# Reviewing a nanobody interface on dynein light chain

The site on this target asks for two kinds of chemistry at once. Greasy side chains from a helix and from neighboring strands form a surface that rewards hydrophobic contact. Set among them are charged side chains, both acidic and basic, which a binder must either pair with or leave stranded. The binder is a nanobody of 116 residues that has to satisfy both from its three loops.

Target, a dynein light chain from Protostomia (the sequence may be one domain of it): MIRDCDMSEEMQKEAVQQAERAVELHTVEKDIAQYIKKQFDKKYSPPWHCIVGQNFGSYVTHESNHFIYFYVGNLAILLFKTG

Starting nanobody: QVQLVESGGGLVRTGGSLRLSCAASGSLSKHSLSKWYRQAPGLQREWIATITSRGRTFYASSVEGRFTGSRENEETVYLYLNNLEPEDTAVYYCEVLDLDTEESYWGQGTQVTVSS

Predicted complex (target, then binder):
Amino acid sequence: MIRDCDMSEEMQKEAVQQAERAVELHTVEKDIAQYIKKQFDKKYSPPWHCIVGQNFGSYVTHESNHFIYFYVGNLAILLFKTG
Amino acid sequence: QVQLVESGGGLVRTGGSLRLSCAASGSLSKHSLSKWYRQAPGLQREWIATITSRGRTFYASSVEGRFTGSRENEETVYLYLNNLEPEDTAVYYCEVLDLDTEESYWGQGTQVTVSS
Repeated sequence: MIRDCDMSEEMQKEAVQQAERAVELHTVEKDIAQYIKKQFDKKYSPPWHCIVGQNFGSYVTHESNHFIYFYVGNLAILLFKTG
Repeated sequence: QVQLVESGGGLVRTGGSLRLSCAASGSLSKHSLSKWYRQAPGLQREWIATITSRGRTFYASSVEGRFTGSRENEETVYLYLNNLEPEDTAVYYCEVLDLDTEESYWGQGTQVTVSS
């Protein structure tokens, strides 16, 4: 479920797909975040940042059109680009 | 080529329990997500649970603490519905997302009806 998004539809689909893959491949939240960040760095221009958890607050500055906050299950995922 | 069959629905009184199953036939890759949804009359389909191939589970807040997902094996997952309420009345669907092919498979649904 997408809660907040400043990102193209193609990137939105990619973010959800990579997050679903990350959750299948990894159980530790840090490893999930690392997987997603690395996939986005490879496919799009770095640097990307990713935070994964169940209960966190966040406030970040991001590049326009490069921000998404969404859920896979009840796991919150923040993904954004700086620079 | 993958077919899913849900079963285990029925009529149960408030406070009762049911076990739903979702059984796959055909070839799935090793990397898949099994998801449960429900759709009450007049409402949008609602995601309620995800079960990974390794057995990790995620739940919607509306069912957390009452519903439990588990994986029996590569082909079959269960959803245990406990402390059922009339608001849980819906058709329950399973979806399997094959992460290697990116194909999604759906079952026909199983009706759960909770009476007061």

Every structure and every outcome described here is computed; none has been measured. Residues are numbered sequentially along each chain as shown, not by an antibody scheme.

On the target, the helix supplies Val16, Ala19 and Val23 alongside the acids Glu20 and Glu24 and the base Arg21. Val72 and Leu75 come from strands, and His26, Thr27 and Gly73 from loops. The starting nanobody has no trustworthy predicted pose, so the earliest rounds can be judged by outcome but not by contacts. Each round is compared with the incumbent, the best design so far.

## F58P and L99R

Should the binder carry F58P in CDR2 and L99R in CDR3, its affinity for the target is predicted to fall. The incumbent stays. Neither the old nor the new residues have a reliable pose, so contacts cannot explain the result. Both substitutions give up a large greasy side chain, which may be the cost, but the pair was tried together and the blame cannot be divided.

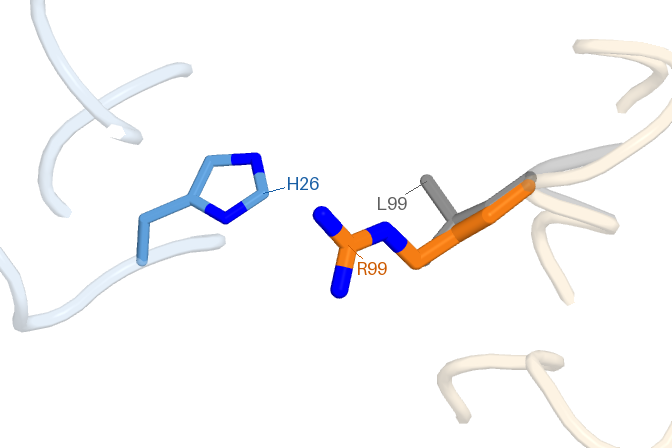
Close-up of L99R, with the old side chain in gray, the new one in orange and the target's His26 in blue. In every panel, a dashed line is a polar contact in that particular model; a bond that most other predictions lack is treated as absent in the text.

## Y59D

Model says Y59D, a CDR2 substitution, leaves the interface with the target intact: the predicted ranking is about the same, and the incumbent is kept. An aromatic side chain becomes a small acid with little effect. Position 59 may simply not face the target, though without a dependable pose this is only a guess.

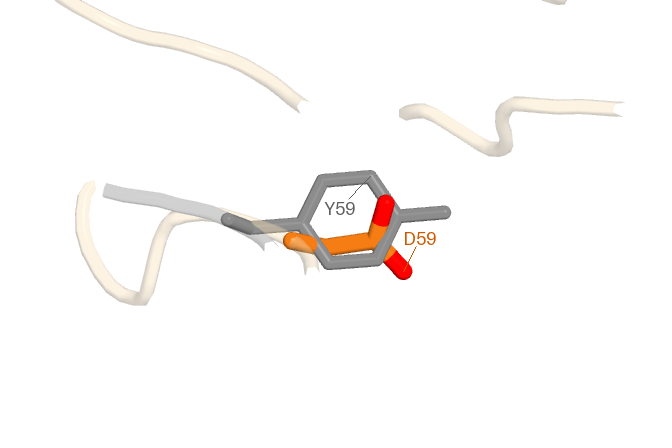
Close-up of Y59D, with no target residue near enough to be drawn.

## S32R and S53G

The modeled complex suggests that S32R in CDR1 with S53G in CDR2, versus the incumbent, tightens binding to the target by a large margin. Both are carried forward. Contacts now become readable: Arg32 lightly touches the target's Glu24, and the backbone of Gly53 hydrogen-bonds to the same residue. A positive charge near an acid is a plausible help, but the two substitutions arrived together and neither can claim the gain alone.

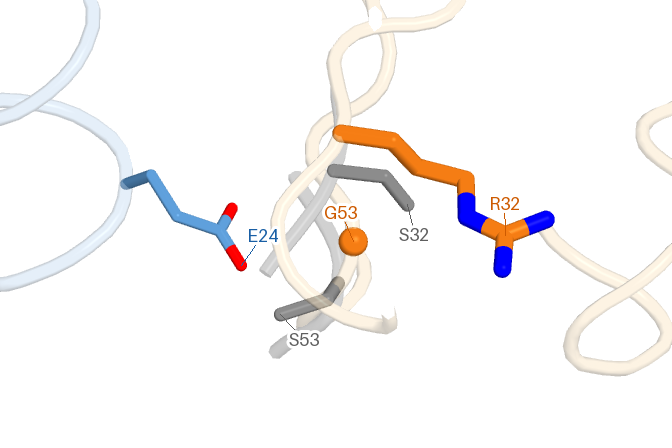
Close-up of S32R and S53G beside the target's Glu24.

## R32Y

The interaction made by the R32Y variant is predicted to lose strength against the incumbent, so Arg32 stays. The listed contact does not change, since Tyr32 makes the same light touch on Glu24 that Arg32 did. What differs is charge: tyrosine is neutral, and losing a positive group near an acid is the likeliest reason.

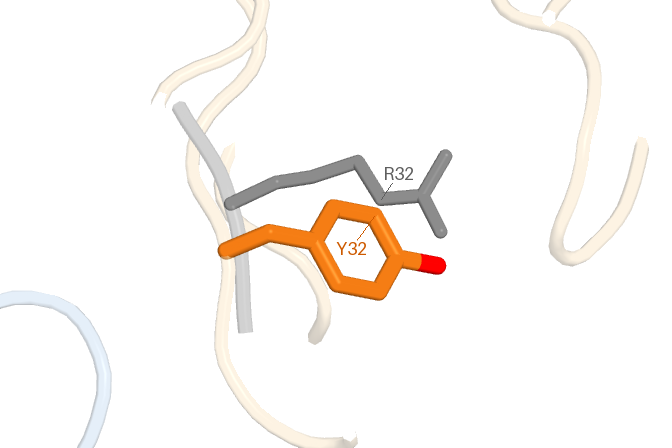
Close-up of R32Y in CDR1, with no target residue near enough to be drawn.

## H31I

H31I on the binder: predicted binding far down vs. the incumbent, which is retained. His31, in CDR1, hydrogen-bonds to the target's Glu24 and rests against it. Ile31 has no reliable pose. Isoleucine cannot hydrogen-bond through its side chain, so the acid probably loses a polar partner.

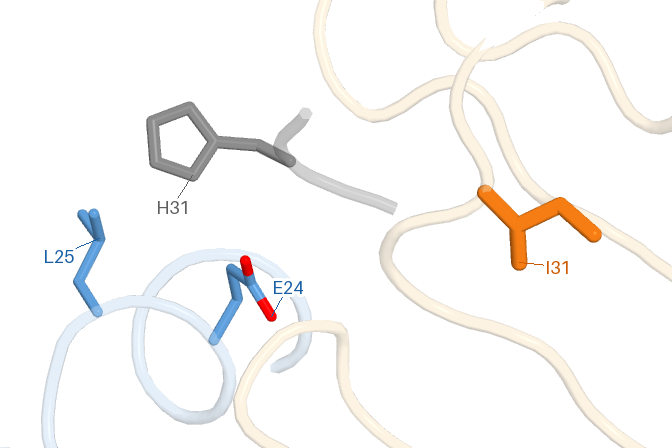
Close-up of H31I, with the target's Glu24 and Leu25.

## D98E

Now, when it comes to D98E in CDR3, predicted binding to the target gets better, and the substitution is carried forward. Residue 98 has no steady contact with the target before or after, so any benefit is indirect. The pose shifts. His31 gains a hydrogen bond to the backbone of Glu24, Leu33 settles against Glu24, and Thr50 hydrogen-bonds to Glu20. In exchange, Trp47 and Phe58 leave Gly73, and Arg56 gives up a hydrogen bond to the backbone of Thr27. Why one extra carbon in an acidic side chain should bring this about is not clear from the contacts.

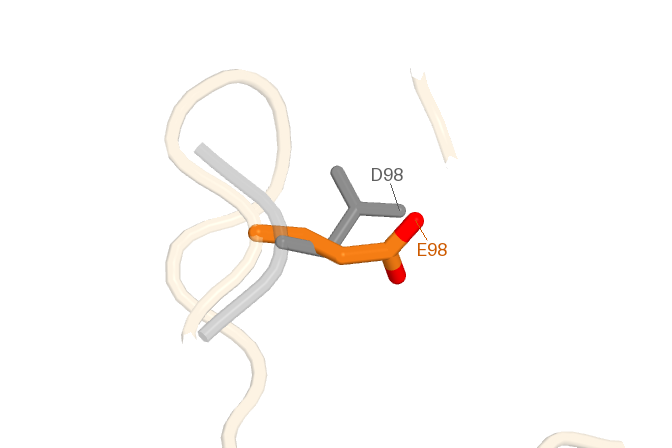
Close-up of D98E in CDR3, with no target residue near enough to be drawn.

## E102D

Should the binder carry E102D, its affinity for the target is predicted to fall sharply. The incumbent, with Glu102 in CDR3, stands. Both acids form a salt bridge with the target's Arg21, so the charge pairing survives. What disappears is His31's set of contacts with Glu24. Aspartate is shorter, and reaching Arg21 with it may disturb the fit elsewhere.

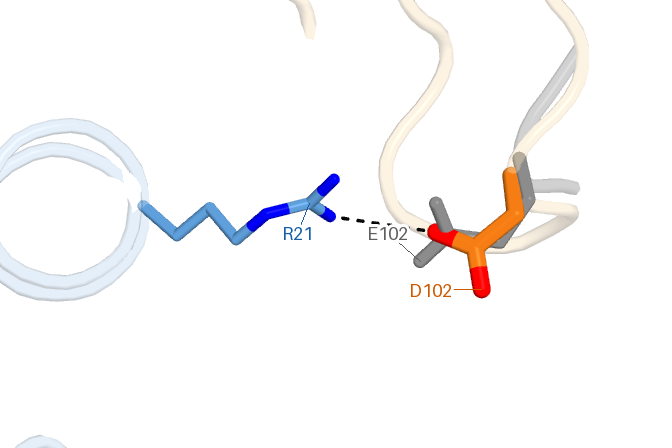
Close-up of E102D facing the target's Arg21.

## H31L and R54Y

Model says H31L in CDR1 with R54Y in CDR2 weakens the interface with the target, and by a wide margin; neither is kept. In the incumbent, His31 hydrogen-bonds to both the side chain and the backbone of Glu24 and also rests on Leu25. Arg54 bonds to Glu24 through its own backbone and its side chain, and lies against Thr27. Neither replacement has a dependable pose. Two polar partners of Glu24 go at once, a likely cause, but this round cannot say which matters more.

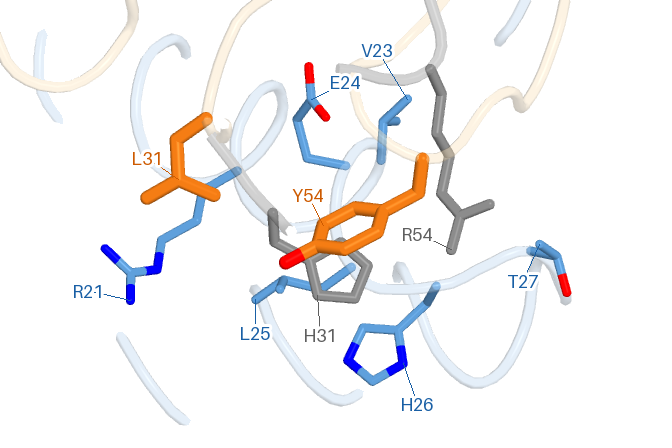
Close-up of H31L and R54Y, with the target's Arg21, Val23, Glu24, Leu25, His26 and Thr27.

## T57S

The modeled complex suggests that T57S, versus the incumbent, loosens binding to the target considerably, so Thr57 remains. This CDR2 residue only grazes the target's Val72, and Ser57 has no steady contact. The wider change is a shifted pose: Trp47 moves onto Gly73 and Asn74, and Arg56 bonds to the backbone of Thr27, while His31 loses its hydrogen bonds to Glu24 and its contact with Leu25. Serine lacks threonine's methyl group, and that small greasy loss may help unsettle the pose.

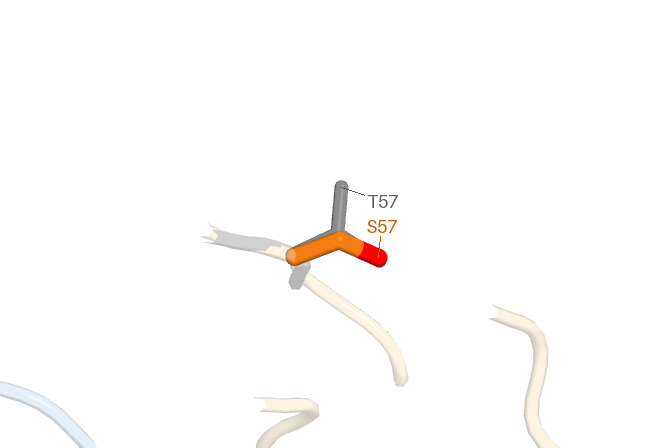
Close-up of T57S in CDR2, with no target residue near enough to be drawn.

## R54Y

The interaction made by the R54Y variant is predicted to lose much of its strength against the incumbent, and Arg54 is kept. This is the CDR2 half of the earlier pair, now alone, and it is enough to cause a large predicted loss. Tyr54 has no trustworthy pose in place of Arg54's contacts with Glu24 and Thr27. Removing a positive charge beside an acid is the probable reason.

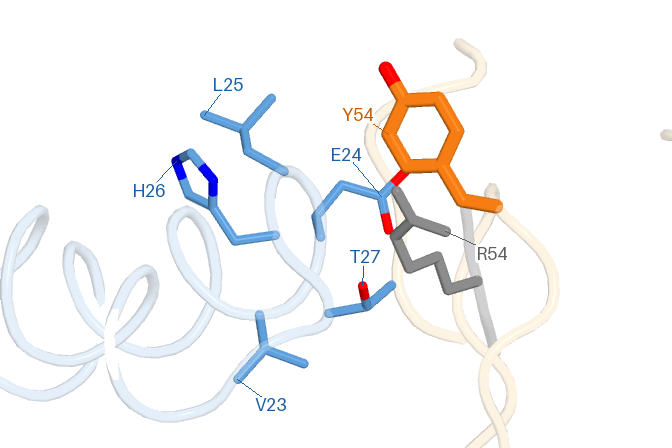
Close-up of R54Y, with the target's Val23, Glu24, Leu25, His26 and Thr27.

## L97I

L97I on the binder: predicted binding far down vs. the incumbent, which is unchanged. Leu97, in CDR3, makes slight contact with the target's Arg21, and Ile97 makes none that lasts. Thr52 also loses its contact with Glu24. The two side chains are equally greasy and alike in size, so these modest changes do not really explain so large a drop.

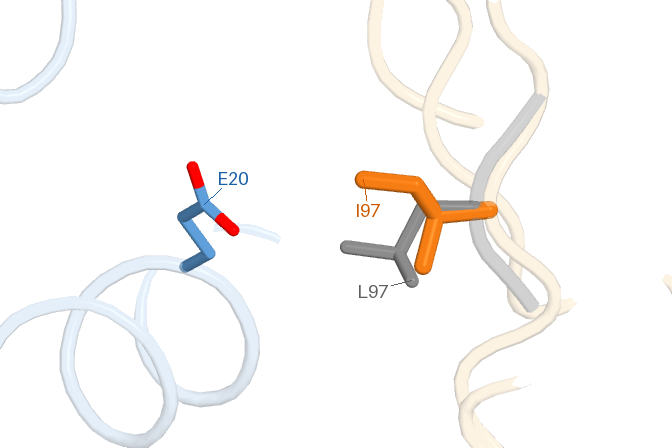
Close-up of L97I, with the target's Glu20.

## L99H

Now, when it comes to L99H, predicted binding to the target gets much worse, and Leu99 stays. This CDR3 leucine lies against Arg21, Glu24 and Leu25 of the target; His99 has no reliable pose. Histidine is more polar, and probably a poorer match for a spot that leucine fills with greasy contact.

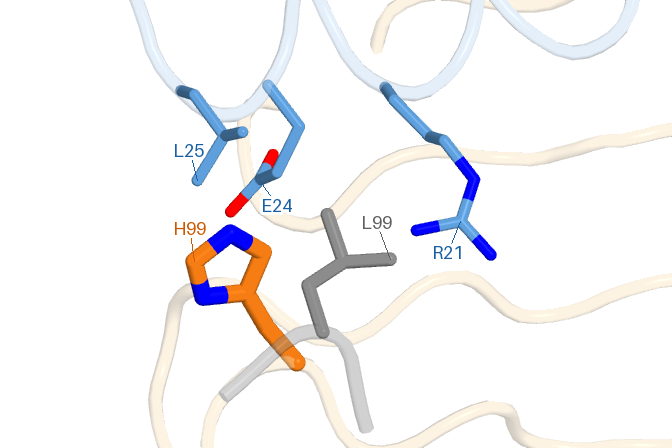
Close-up of L99H, with the target's Arg21, Glu24 and Leu25.

## E102K

Should the binder carry E102K, its affinity for the target is predicted to fall by a large margin. Glu102 is retained. Its salt bridge with Arg21 is gone, and Lys102 instead hydrogen-bonds to the target's Gln17 and rests against it. The new contact does not appear to compensate, probably because lysine has the same charge as Arg21.

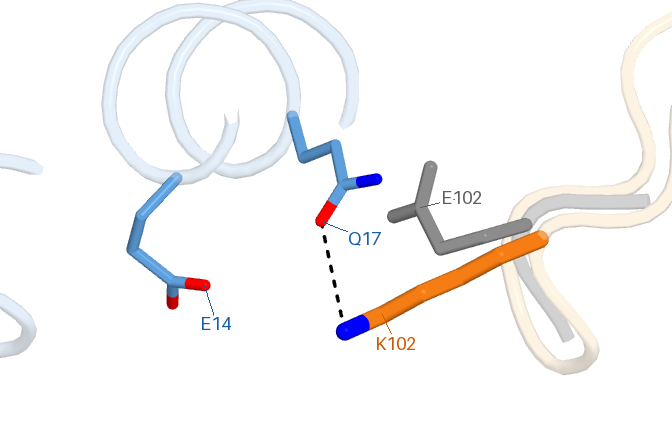
Close-up of E102K, with the target's Glu14 and Gln17.

## F58Y

Model says F58Y weakens the interface with the target substantially, so Phe58 stays in CDR2. Phe58 sits against Ala19, Glu20, Val23 and Val72; Tyr58 reaches only Val72 and Gly73. Leu99 gains a backbone hydrogen bond to Arg21, but His31 loses its bond to the backbone of Glu24, and Thr50 loses its contacts with Glu20. Tyrosine's added hydroxyl is likely a poor fit for a largely greasy pocket.

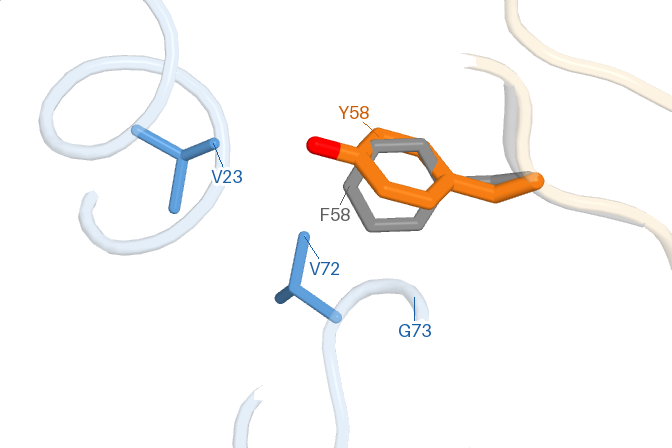
Close-up of F58Y, with the target's Val23, Val72 and Gly73.

## E102L

The modeled complex suggests that E102L, versus the incumbent, loosens binding to the target greatly, and Glu102 is kept again. Leu102 has no dependable pose where Glu102 held its salt bridge with Arg21. An uncharged side chain cannot pair with that base, the simplest explanation.

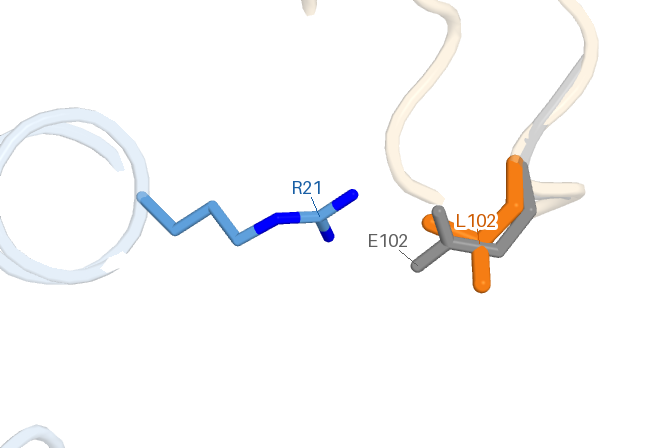
Close-up of E102L, with the target's Arg21.

## R56W

The interaction made by the R56W variant is predicted to gain strength over the incumbent, and Trp56 is carried forward. In CDR2, Arg56 lies against the target's Val23 and Val72; Trp56 keeps both and adds Leu75. A large aromatic side chain probably suits these greasy neighbors better than a charged one.

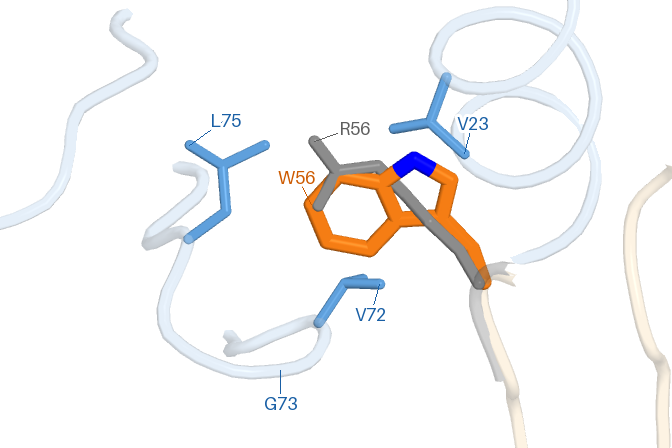
Close-up of R56W, with the target's Val23, Val72, Gly73 and Leu75.

## F58Y and L99F

F58Y with L99F on the binder: predicted binding far down vs. the incumbent, which stands. Phe58 touches Val16, Ala19, Glu20, Val23 and Val72, while Leu99 covers Arg21, Glu24 and Leu25. Neither replacement has a trustworthy pose. F58Y alone was already predicted to be costly, so it may account for much of this; the share due to L99F is unknown.

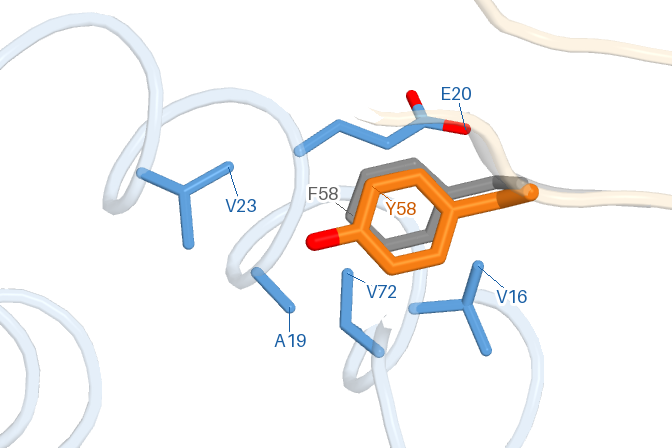
Close-up of F58Y, with the target's Val16, Ala19, Glu20, Val23 and Val72.

## The design that stands

The best design overall carries S32R, S53G, D98E and R56W. It is predicted to rank far better than the starting nanobody, with a confident modeled interface.

Final nanobody: QVQLVESGGGLVRTGGSLRLSCAASGSLSKHRLSKWYRQAPGLQREWIATITGRGWTFYASSVEGRFTGSRENEETVYLYLNNLEPEDTAVYYCEVLELDTEESYWGQGTQVTVSS

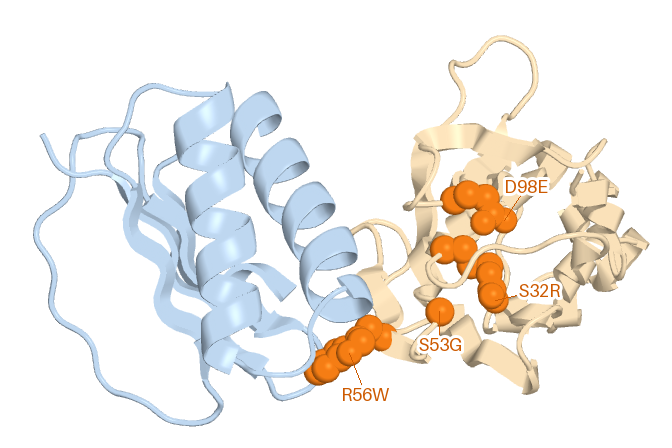
The whole final complex, with the target in pale blue, the binder in pale orange and the side chains that differ from the start as orange spheres.

## What this target wants from a binder

The predictions favor a binder that surrounds Glu24 with polar partners. His31 and Arg54 fill that role: H31I and R54Y each brought a large predicted loss on their own. Gly53 adds a backbone hydrogen bond, though its value was never separated from that of S32R. At position 32, arginine is favored over tyrosine.

They also favor an acid opposite Arg21, and specifically glutamate at position 102. Lysine and leucine lose the salt bridge, and aspartate keeps it yet still fares far worse, so charge alone is not enough.

For the greasy surface, phenylalanine is favored at 58, tryptophan over arginine at 56, and leucine over histidine at 99. Arginine and phenylalanine at 99 were tried only alongside changes at 58, so the case against them is weaker. Lys35, which pairs with Glu20, and Leu33, Thr50 and Thr52 also contribute contacts, but none was varied.

What to avoid, on these predictions, is a polar group added at 58, a lost charge at 54 or 102, and the assumption that a mild swap is safe. T57S and L97I look conservative and rank far worse, while D98E helps without touching the target. Positions at the edge of the interface deserve a check of the whole pose, not only of their own contacts.